Designing a nanobody against a bacterial sulfurtransferase

Target, a bacterial sulfurtransferase: MSIIVNGKTINLDEEGFLVNLEDWDEDVAEHLAKNEGLEISTEHSLLIHKAREFYLEKQNTPSTREVIHMIADNLGQDPIVDRRSIDKYLYQLFPHGPDKQLAKLAGLPKPLPSDTEA

Starting nanobody, numbered sequentially along the chain: QVQLVESGGGLVQAGGTLKLSCAASGSIDYFLAMAWYRQAPGKQRELVASIFGPPIIKYADSVKGRFTISKDNAENTLYLRMNSLKPEDTAVYYCKAYVIRNYNIYGYWGQGTQVTVSS

Predicted starting complex, target first:
Amino acid sequence: MSIIVNGKTINLDEEGFLVNLEDWDEDVAEHLAKNEGLEISTEHSLLIHKAREFYLEKQNTPSTREVIHMIADNLGQDPIVDRRSIDKYLYQLFPHGPDKQLAKLAGLPKPLPSDTEA
Amino acid sequence: QVQLVESGGGLVQAGGTLKLSCAASGSIDYFLAMAWYRQAPGKQRELVASIFGPPIIKYADSVKGRFTISKDNAENTLYLRMNSLKPEDTAVYYCKAYVIRNYNIYGYWGQGTQVTVSS
Repeated sequence: MSIIVNGKTINLDEEGFLVNLEDWDEDVAEHLAKNEGLEISTEHSLLIHKAREFYLEKQNTPSTREVIHMIADNLGQDPIVDRRSIDKYLYQLFPHGPDKQLAKLAGLPKPLPSDTEA
Repeated sequence: QVQLVESGGGLVQAGGTLKLSCAASGSIDYFLAMAWYRQAPGKQRELVASIFGPPIIKYADSVKGRFTISKDNAENTLYLRMNSLKPEDTAVYYCKAYVIRNYNIYGYWGQGTQVTVSS
């Protein structure tokens, strides 16, 4: 399926993920967010940017565990935050699954189920 | 740059009330987390109260029921209302904030405000 953003045709798979990851920009992200019933906030934009940075470095879409780790590290392991609080925060931003919704909005490949397959 | 300025400290009798403010200035997209710390003479700096995210609020056991943390996003200001003050609450109180700016998280400390509680 496809969407039109700024006069360009953007191809999506059956689940709404980008077919061509290079098609991503902030306007595409806002369109995809509306399809998910979300409005992109400053907090969403931070996490989208961090997820894209993670992908450039690691060549993998970050899991929920990896996103929690990134937030904790950026807060300097300050005692004001624990992992349970970060998890609640992520589900407030991404109610239908932080790993999938974040990856979709960030224009990244569908996350691997590695956290459950140890 | 972001600058945090605390105010509202002073001398108060035991049992009294103070309201601390922490005003933020500079380029801030969002306050992700904010906290009050305090440091008494000869002691390590300790967390007093914090707000994170949507909000998740925490208090040190020694201040629960007496202190209330709040923030005003429109004014970029963090507050600490301190009731039933005790001499043990005497300390320099510091504001700390983690802010989102340009898709990054930055941490900042204020300069501190002295609170003195006499018996």

All structures and binding effects described here are inferred by computation, and none has been measured.

1. Q: What happens when the starting nanobody takes Y30R and L32V in CDR1, with I100Y in CDR3? A: The variant scores far below the start, which remains the baseline. Originally, Tyr30 hydrogen-bonds to the target's Glu43, Leu32 rests on its Tyr89, and Ile100 lies against its Thr42, Glu43 and Leu46. The model cannot place the variant reliably, so its new contacts are unknown.

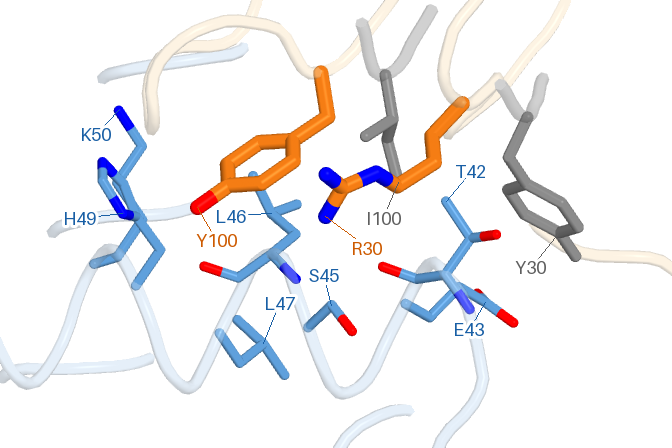
I100Y and Y30R, overlaid on the earlier pose near target Thr42, Glu43 and Leu46, with old side chains gray, new ones orange and target residues blue. These views use one predicted model apiece and draw its polar contacts as dashes; the text follows the consensus of the predictions, so the two can differ.

2. Q: How does the binder respond to G53Y and K58N in CDR2, plus Y98R in CDR3? A: The predicted effect is strongly negative, and the baseline stays. No dependable pose emerges. Asparagine cannot reproduce Lys58's salt bridge to the target's Asp82, and arginine may be a poor substitute for the Tyr98 ring on target Leu75, Asp78 and Ile80. Tyrosine also adds bulk where Gly53 grazed the target's Tyr89.

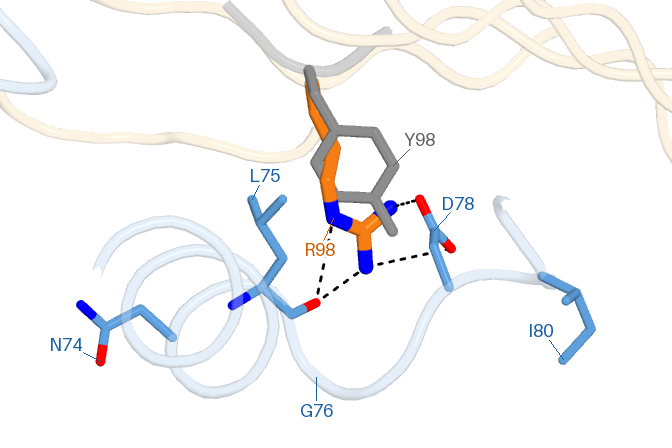
Y98R beside target Leu75, Asp78 and Ile80.

3. Q: Suppose CDR3 alone changes, through I100T, Y103L and N104K? A: By the model, this variant is less likely to bind, and it is dropped. Thr100 only brushes the target's Leu46, leaving Thr42 and Glu43. Leu103 keeps target His49 but loses Ser45. Lys104 gives up the hydrogen bond to the target's Lys50, plausibly because the two positive charges avoid each other.

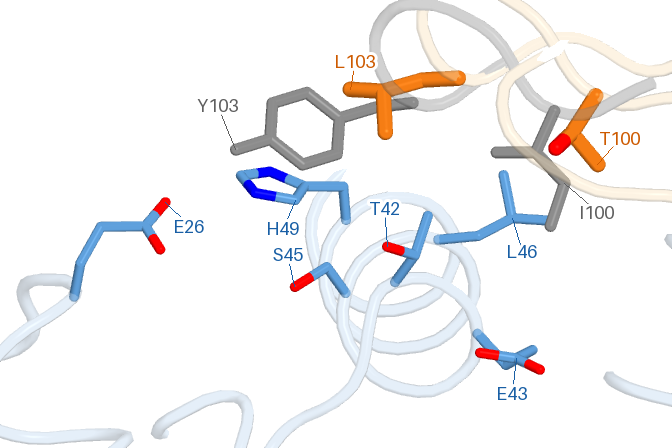
Y103L and I100T near target Thr42, Glu43, Ser45, Leu46 and His49.

4. Q: What about F52D in CDR2, with Y98K and Y103F in CDR3? A: It scores below the baseline and is set aside. Phe52 covered the target's Val81, Ser85, Ile86 and Tyr89, whereas Asp52 brings a negative charge close to its Asp82. The binder docks differently, with Lys98 forming a salt bridge to target Asp78 and Phe103 moving onto a patch that includes target Leu46, Ile71 and Tyr89. These gains apparently fail to compensate.

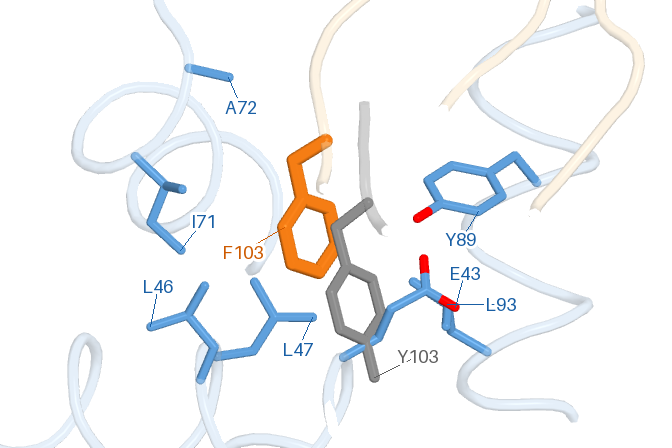
Y103F near target Leu46, Ile71 and Tyr89, with the old binder overlaid on the new pose.

5. Q: Does it matter if each CDR takes an aliphatic replacement, L32I, I56V and Y98I? A: The predicted effect is large and negative, so the baseline holds. Ile32 scarcely reaches the target's Tyr89, and Val56 trades target Ser85 for Lys88. Ile98 still meets target Leu75 and Ile80 but loses the tyrosine's hydrogen bonds and its contact with Asp78. Shape seems to matter here as well as hydrophobicity.

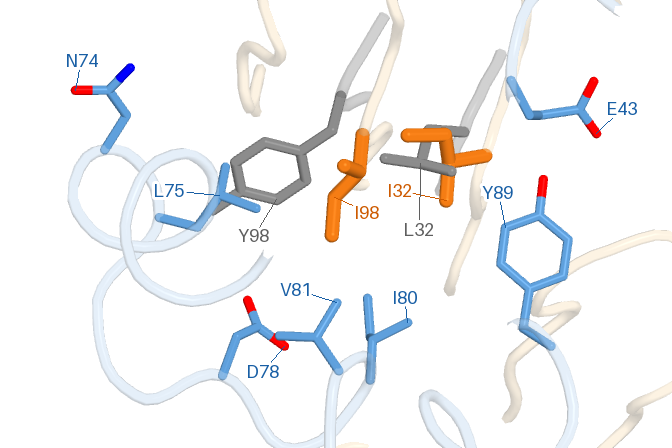
Y98I and L32I near target Leu75, Asp78, Ile80 and Tyr89.

6. Q: Where do L32R and A35D in CDR1, with I56S in CDR2, leave the design? A: It falls far below the baseline, which is retained. Leu32, Ala35 and Ile56 lay against the target's Tyr89, Ile80 and Ser85, respectively. All become charged or polar, and the model finds no convincing pose. Burying such groups without partners would be costly, which may explain the result.

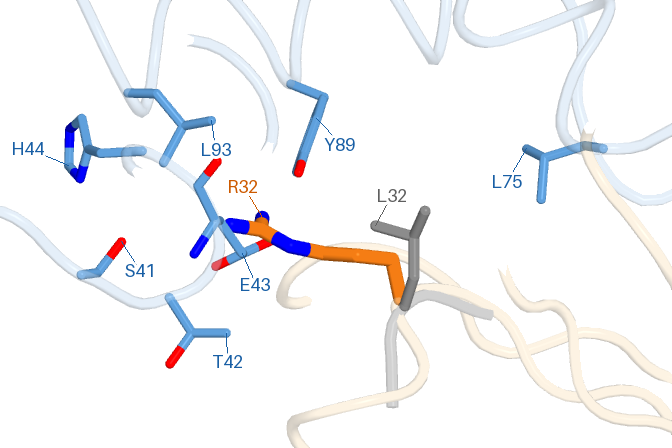
L32R overlaid on the earlier pose near target Glu43, Leu75 and Tyr89.

7. Q: What follows from M34V in CDR1, with F52L and I56V in CDR2? A: The variant scores above the baseline and replaces it. Leu52 lets go of the target's Val81 but keeps Ser85, Ile86 and Tyr89. Val56 extends from target Ser85 to Lys88 and Tyr89, and the binder's Pro55 gains target Tyr89 and Gln92. Smaller hydrophobic side chains may let CDR2 settle against this helix. Position 34 makes no lasting contact before or after.

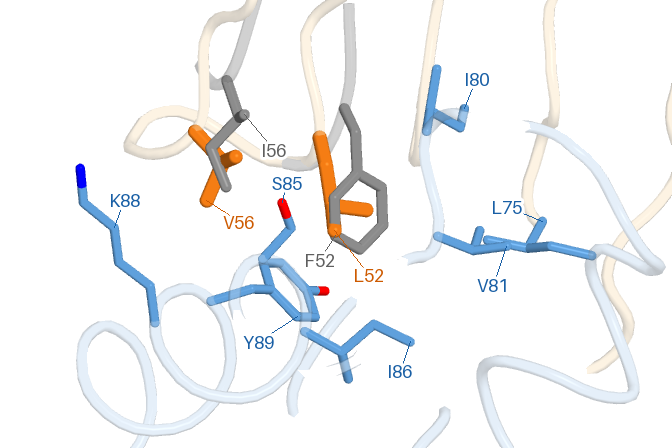
F52L and I56V beside target Val81, Ser85, Ile86, Lys88 and Tyr89.

8. Q: How does this baseline take D29W in CDR1, with L52R and V56A in CDR2? A: The model makes it much less likely to bind, and the edits are discarded. In a shifted pose, Arg52 leaves the leucine's packing site and pairs with the target's Asp82, but also approaches its like-charged Arg84. Ala56 loses steady contact, and Trp29 only grazes target Gln92. The salt bridge seems a poor trade for CDR2's packing.

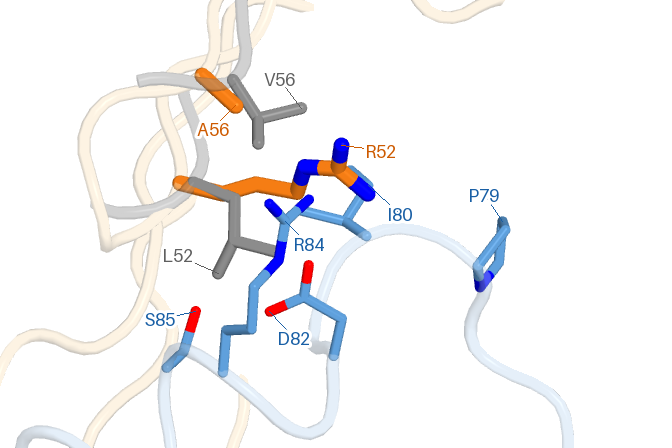
L52R and V56A near target Asp82, Arg84 and Ser85, with the old binder overlaid on the new pose.

9. Q: What comes of P54K and P55N in CDR2, together with I105V in CDR3? A: The predicted effect is positive, and all three edits carry forward. Asn55 hydrogen-bonds to the target's Gln92, where proline only packed. Val105 keeps target Leu46 and exchanges Asn74 and Leu75 for Ile71. Lys54 has no stable partner, and the binder's Tyr30 loses target Glu43. The new amide pairing may help, though its share cannot be separated.

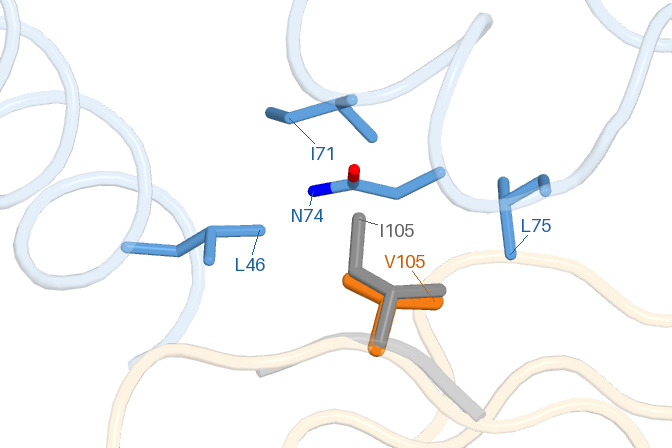
I105V among target Leu46, Ile71, Asn74 and Leu75.

10. Q: And L32E in CDR1, with G53K and V56L in CDR2? A: This variant scores far below the baseline and is not kept. Its pose is uncertain. Glu32 puts a charge where leucine met the target's Tyr89, Lys53 adds a long chain where glycine skimmed target Glu43 and Tyr89, and Leu56 reshapes a contact with the same helix as Tyr89. Any of these could disturb the fit.

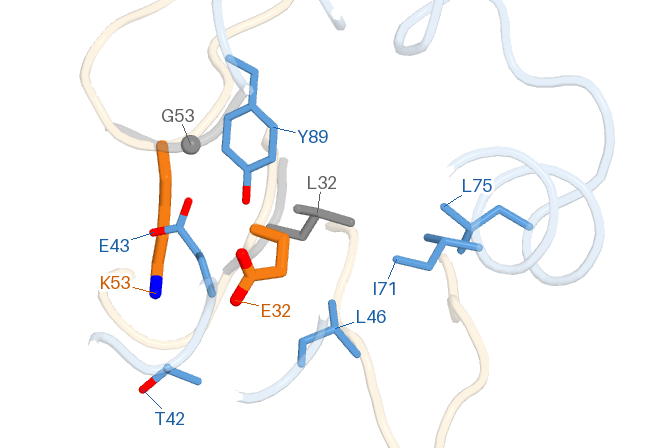
L32E and G53K overlaid on the earlier pose near target Glu43, Leu75 and Tyr89.

11. Q: What do Y30G, V56I and Y98F, one in each CDR, do together? A: They make the design more likely to bind, by the model, and it becomes the baseline. Ile56 adds the target's Gln92 to Ser85, Lys88 and Tyr89. Phe98 loses the hydrogen bond to target Asp78 but keeps the ring's packing on Leu75, Asp78 and Ile80, suggesting that the hydroxyl is dispensable. Tyr30 had little contact left to lose, and with Gly30 beside it, the backbone of binder Asp29 hydrogen-bonds to target Thr42.

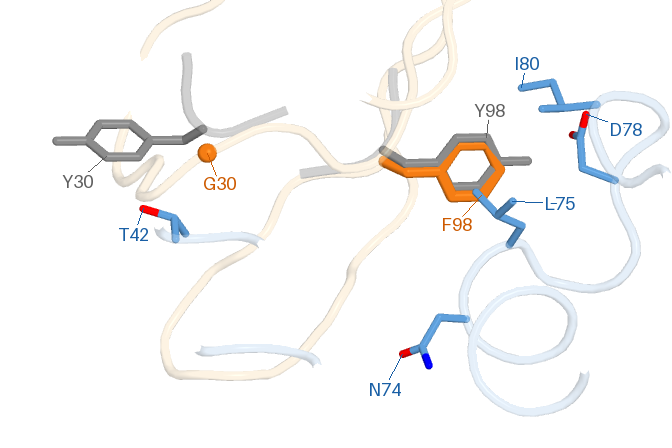
Y98F and Y30G near target Thr42, Leu75, Asp78 and Ile80.

12. Q: How do F31S and L32D in CDR1 fare alongside V105A in CDR3? A: Their predicted effect is strongly negative, leaving the baseline unchanged. The model settles on no trustworthy pose. Phe31 hardly met the target, but Leu32 lay against its Leu75 and Tyr89, and Val105 against its Leu46 and Asn74. Charged Asp32 and short Ala105 probably cannot replace that packing.

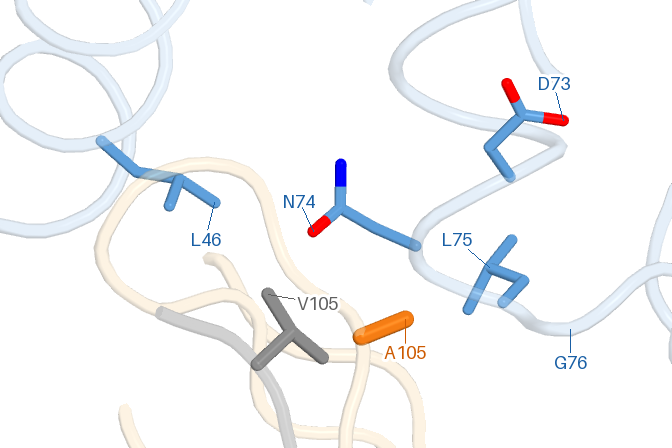
V105A overlaid on the earlier pose near target Leu46, Asn74 and Leu75.

13. Q: What if CDR2 takes S50Y and L52R while CDR3 takes F98V? A: The variant lands far below the baseline and is dropped. With no reliable pose, the explanation is tentative. Tyr50 may crowd the target's Ile80, which serine touched, while Val98 offers that residue less surface than the ring did. Arg52 places a charge where leucine met target Ile86 and Tyr89.

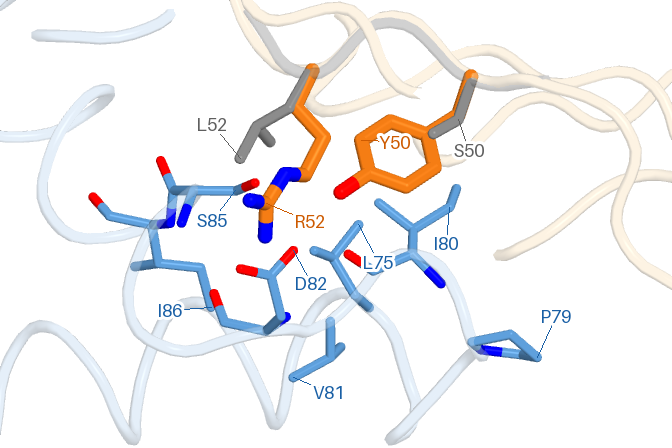
L52R and S50Y overlaid on the earlier pose near target Ile80, Ser85 and Ile86.

14. Q: What results from D29F in CDR1, with F98Y and Y103H in CDR3? A: The design is less likely to bind, by the model, so the baseline stands. Tyr98 regains its hydrogen bond to the target's Asp78, but position 29 loses its backbone bond to target Thr42. His103 bonds to target His49 while giving up the tyrosine's contacts with Glu26 and Ser45. Those losses may outweigh the restored bond.

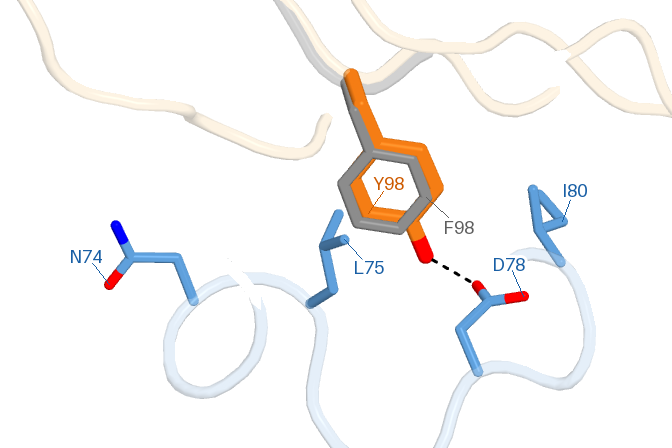
F98Y beside target Leu75, Asp78 and Ile80.

15. Q: How does L32H in CDR1 combine with L52R and I56V in CDR2? A: The combination scores far below the baseline and is rejected. His32 hydrogen-bonds to the target's Glu43 and Tyr89 but leaves Leu75. Arg52 retains only target Tyr89, Val56 loses target Gln92, and the binder's framework Leu47 parts from target Pro79 and Ile80. Polar gains apparently do not repay the lost nonpolar contact.

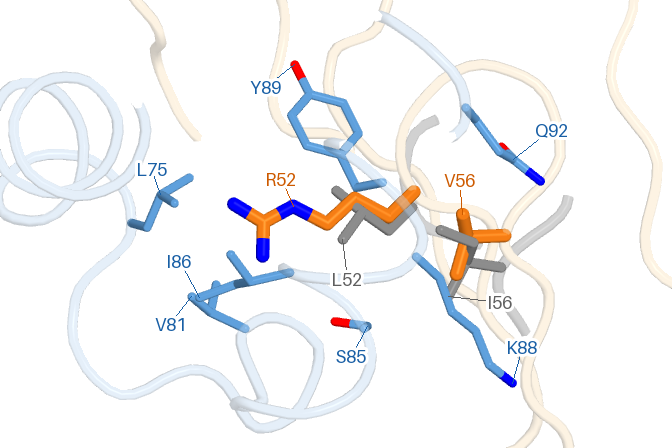
I56V and L52R near target Ser85, Ile86, Lys88, Tyr89 and Gln92.

16. Q: What is the effect of L52P and N55L in CDR2, plus Y103K in CDR3? A: It is predicted to be strongly negative, and the baseline remains. The pose shifts. Pro52 keeps only the target's Ser85, Leu55 touches target Gln92 without the hydrogen bond, and Lys103 holds only target His49. The binder's Ile56 also loses target Tyr89 and Gln92, perhaps because proline distorts CDR2.

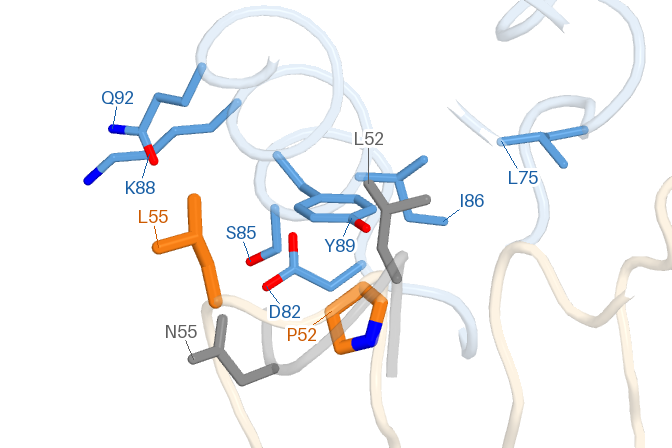
L52P and N55L near target Ser85, Ile86, Tyr89 and Gln92.

17. Q: What happens with A35Y, G53V and F98Y, spread across the CDRs? A: By the model, binding becomes much less likely, and none is kept. Tyr35 leaves the target's Ile80 for Asp78 and the Pro79 backbone, Val53 meets target Ile80, Val81 and Tyr89, and Tyr98 bonds to the target's Gly76 backbone. The added bulk may force the accompanying shift in pose, which takes binder Leu32 off target Leu75 and binder Leu47 off target Pro79 and Ile80.

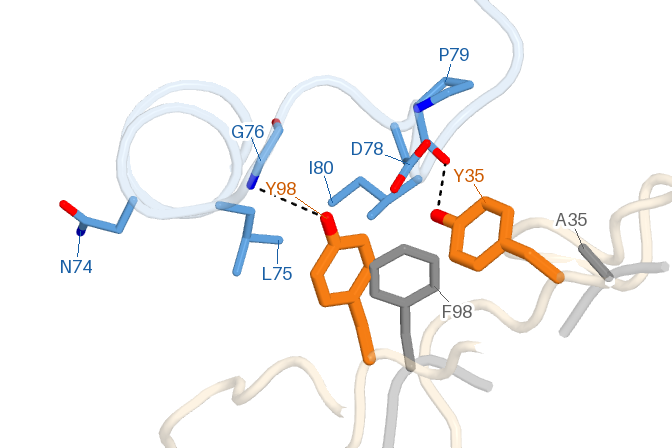
F98Y and A35Y near target Gly76, Asp78, Pro79 and Ile80.

18. Q: How about G53I and I56F in CDR2, with F98N in CDR3? A: The variant scores far below the baseline, which stays. Ile53 now rests on the target's Glu43 and Tyr89, but Phe56 loses target Lys88 and Gln92. Asn98 keeps only target Leu75, leaving Asp78 and Ile80, and binder Leu52 loses target Ile86. The lost packing probably outweighs the gain.

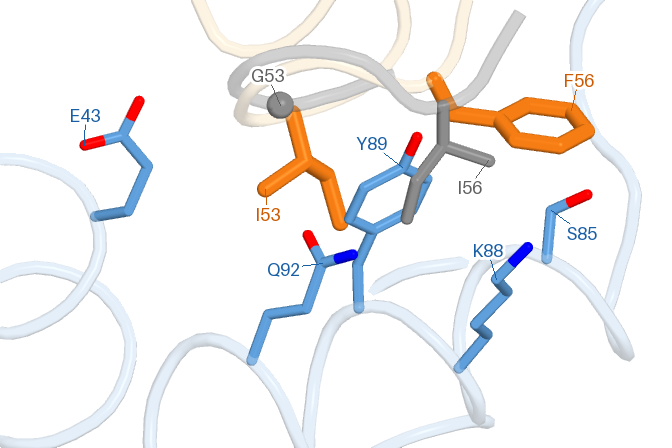
I56F and G53I near target Glu43, Ser85, Lys88, Tyr89 and Gln92.

The best design is variant 11, which scores far above the start and has a confidently predicted interface. It carries Y30G, M34V, F52L, P54K, P55N, Y98F and I105V, with position 56 back at isoleucine.

Its sequence: QVQLVESGGGLVQAGGTLKLSCAASGSIDGFLAVAWYRQAPGKQRELVASILGKNIIKYADSVKGRFTISKDNAENTLYLRMNSLKPEDTAVYYCKAFVIRNYNVYGYWGQGTQVTVSS

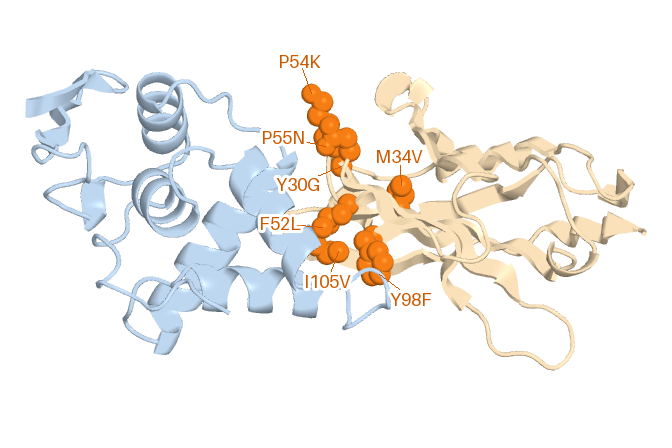
The whole final complex, with the target pale blue, the binder pale orange and side chains that differ from the start as orange spheres.

What does this target want from a binder? Because edits always come in groups, preferences at single positions are inferences. Around the target's Leu75, Asp78 and Ile80, the predictions favor an aromatic ring at binder position 98, small residues at 35 and 50, and Leu47 in the framework. The binder's Tyr37 and Lys96 give target Asp78 polar partners, while Lys58 pairs with target Asp82.

Along the target helix from Ser85 to Gln92, they favor leucine at binder positions 32 and 52, isoleucine or valine at 56, and asparagine at 55 to meet Gln92. Across the target's Thr42 to Lys50, they favor the binder's Ile100 and Val105 against Leu46, Tyr103 against His49, and Asn104 bonded to Lys50.

The predictions argue against charge at binder positions 32 and 52, bulk at 35, 50 and 53, and losing the ring at 98 or the tyrosine at 103. Variants that gain a salt bridge or hydrogen bond while giving up this packing tend to score below the baseline.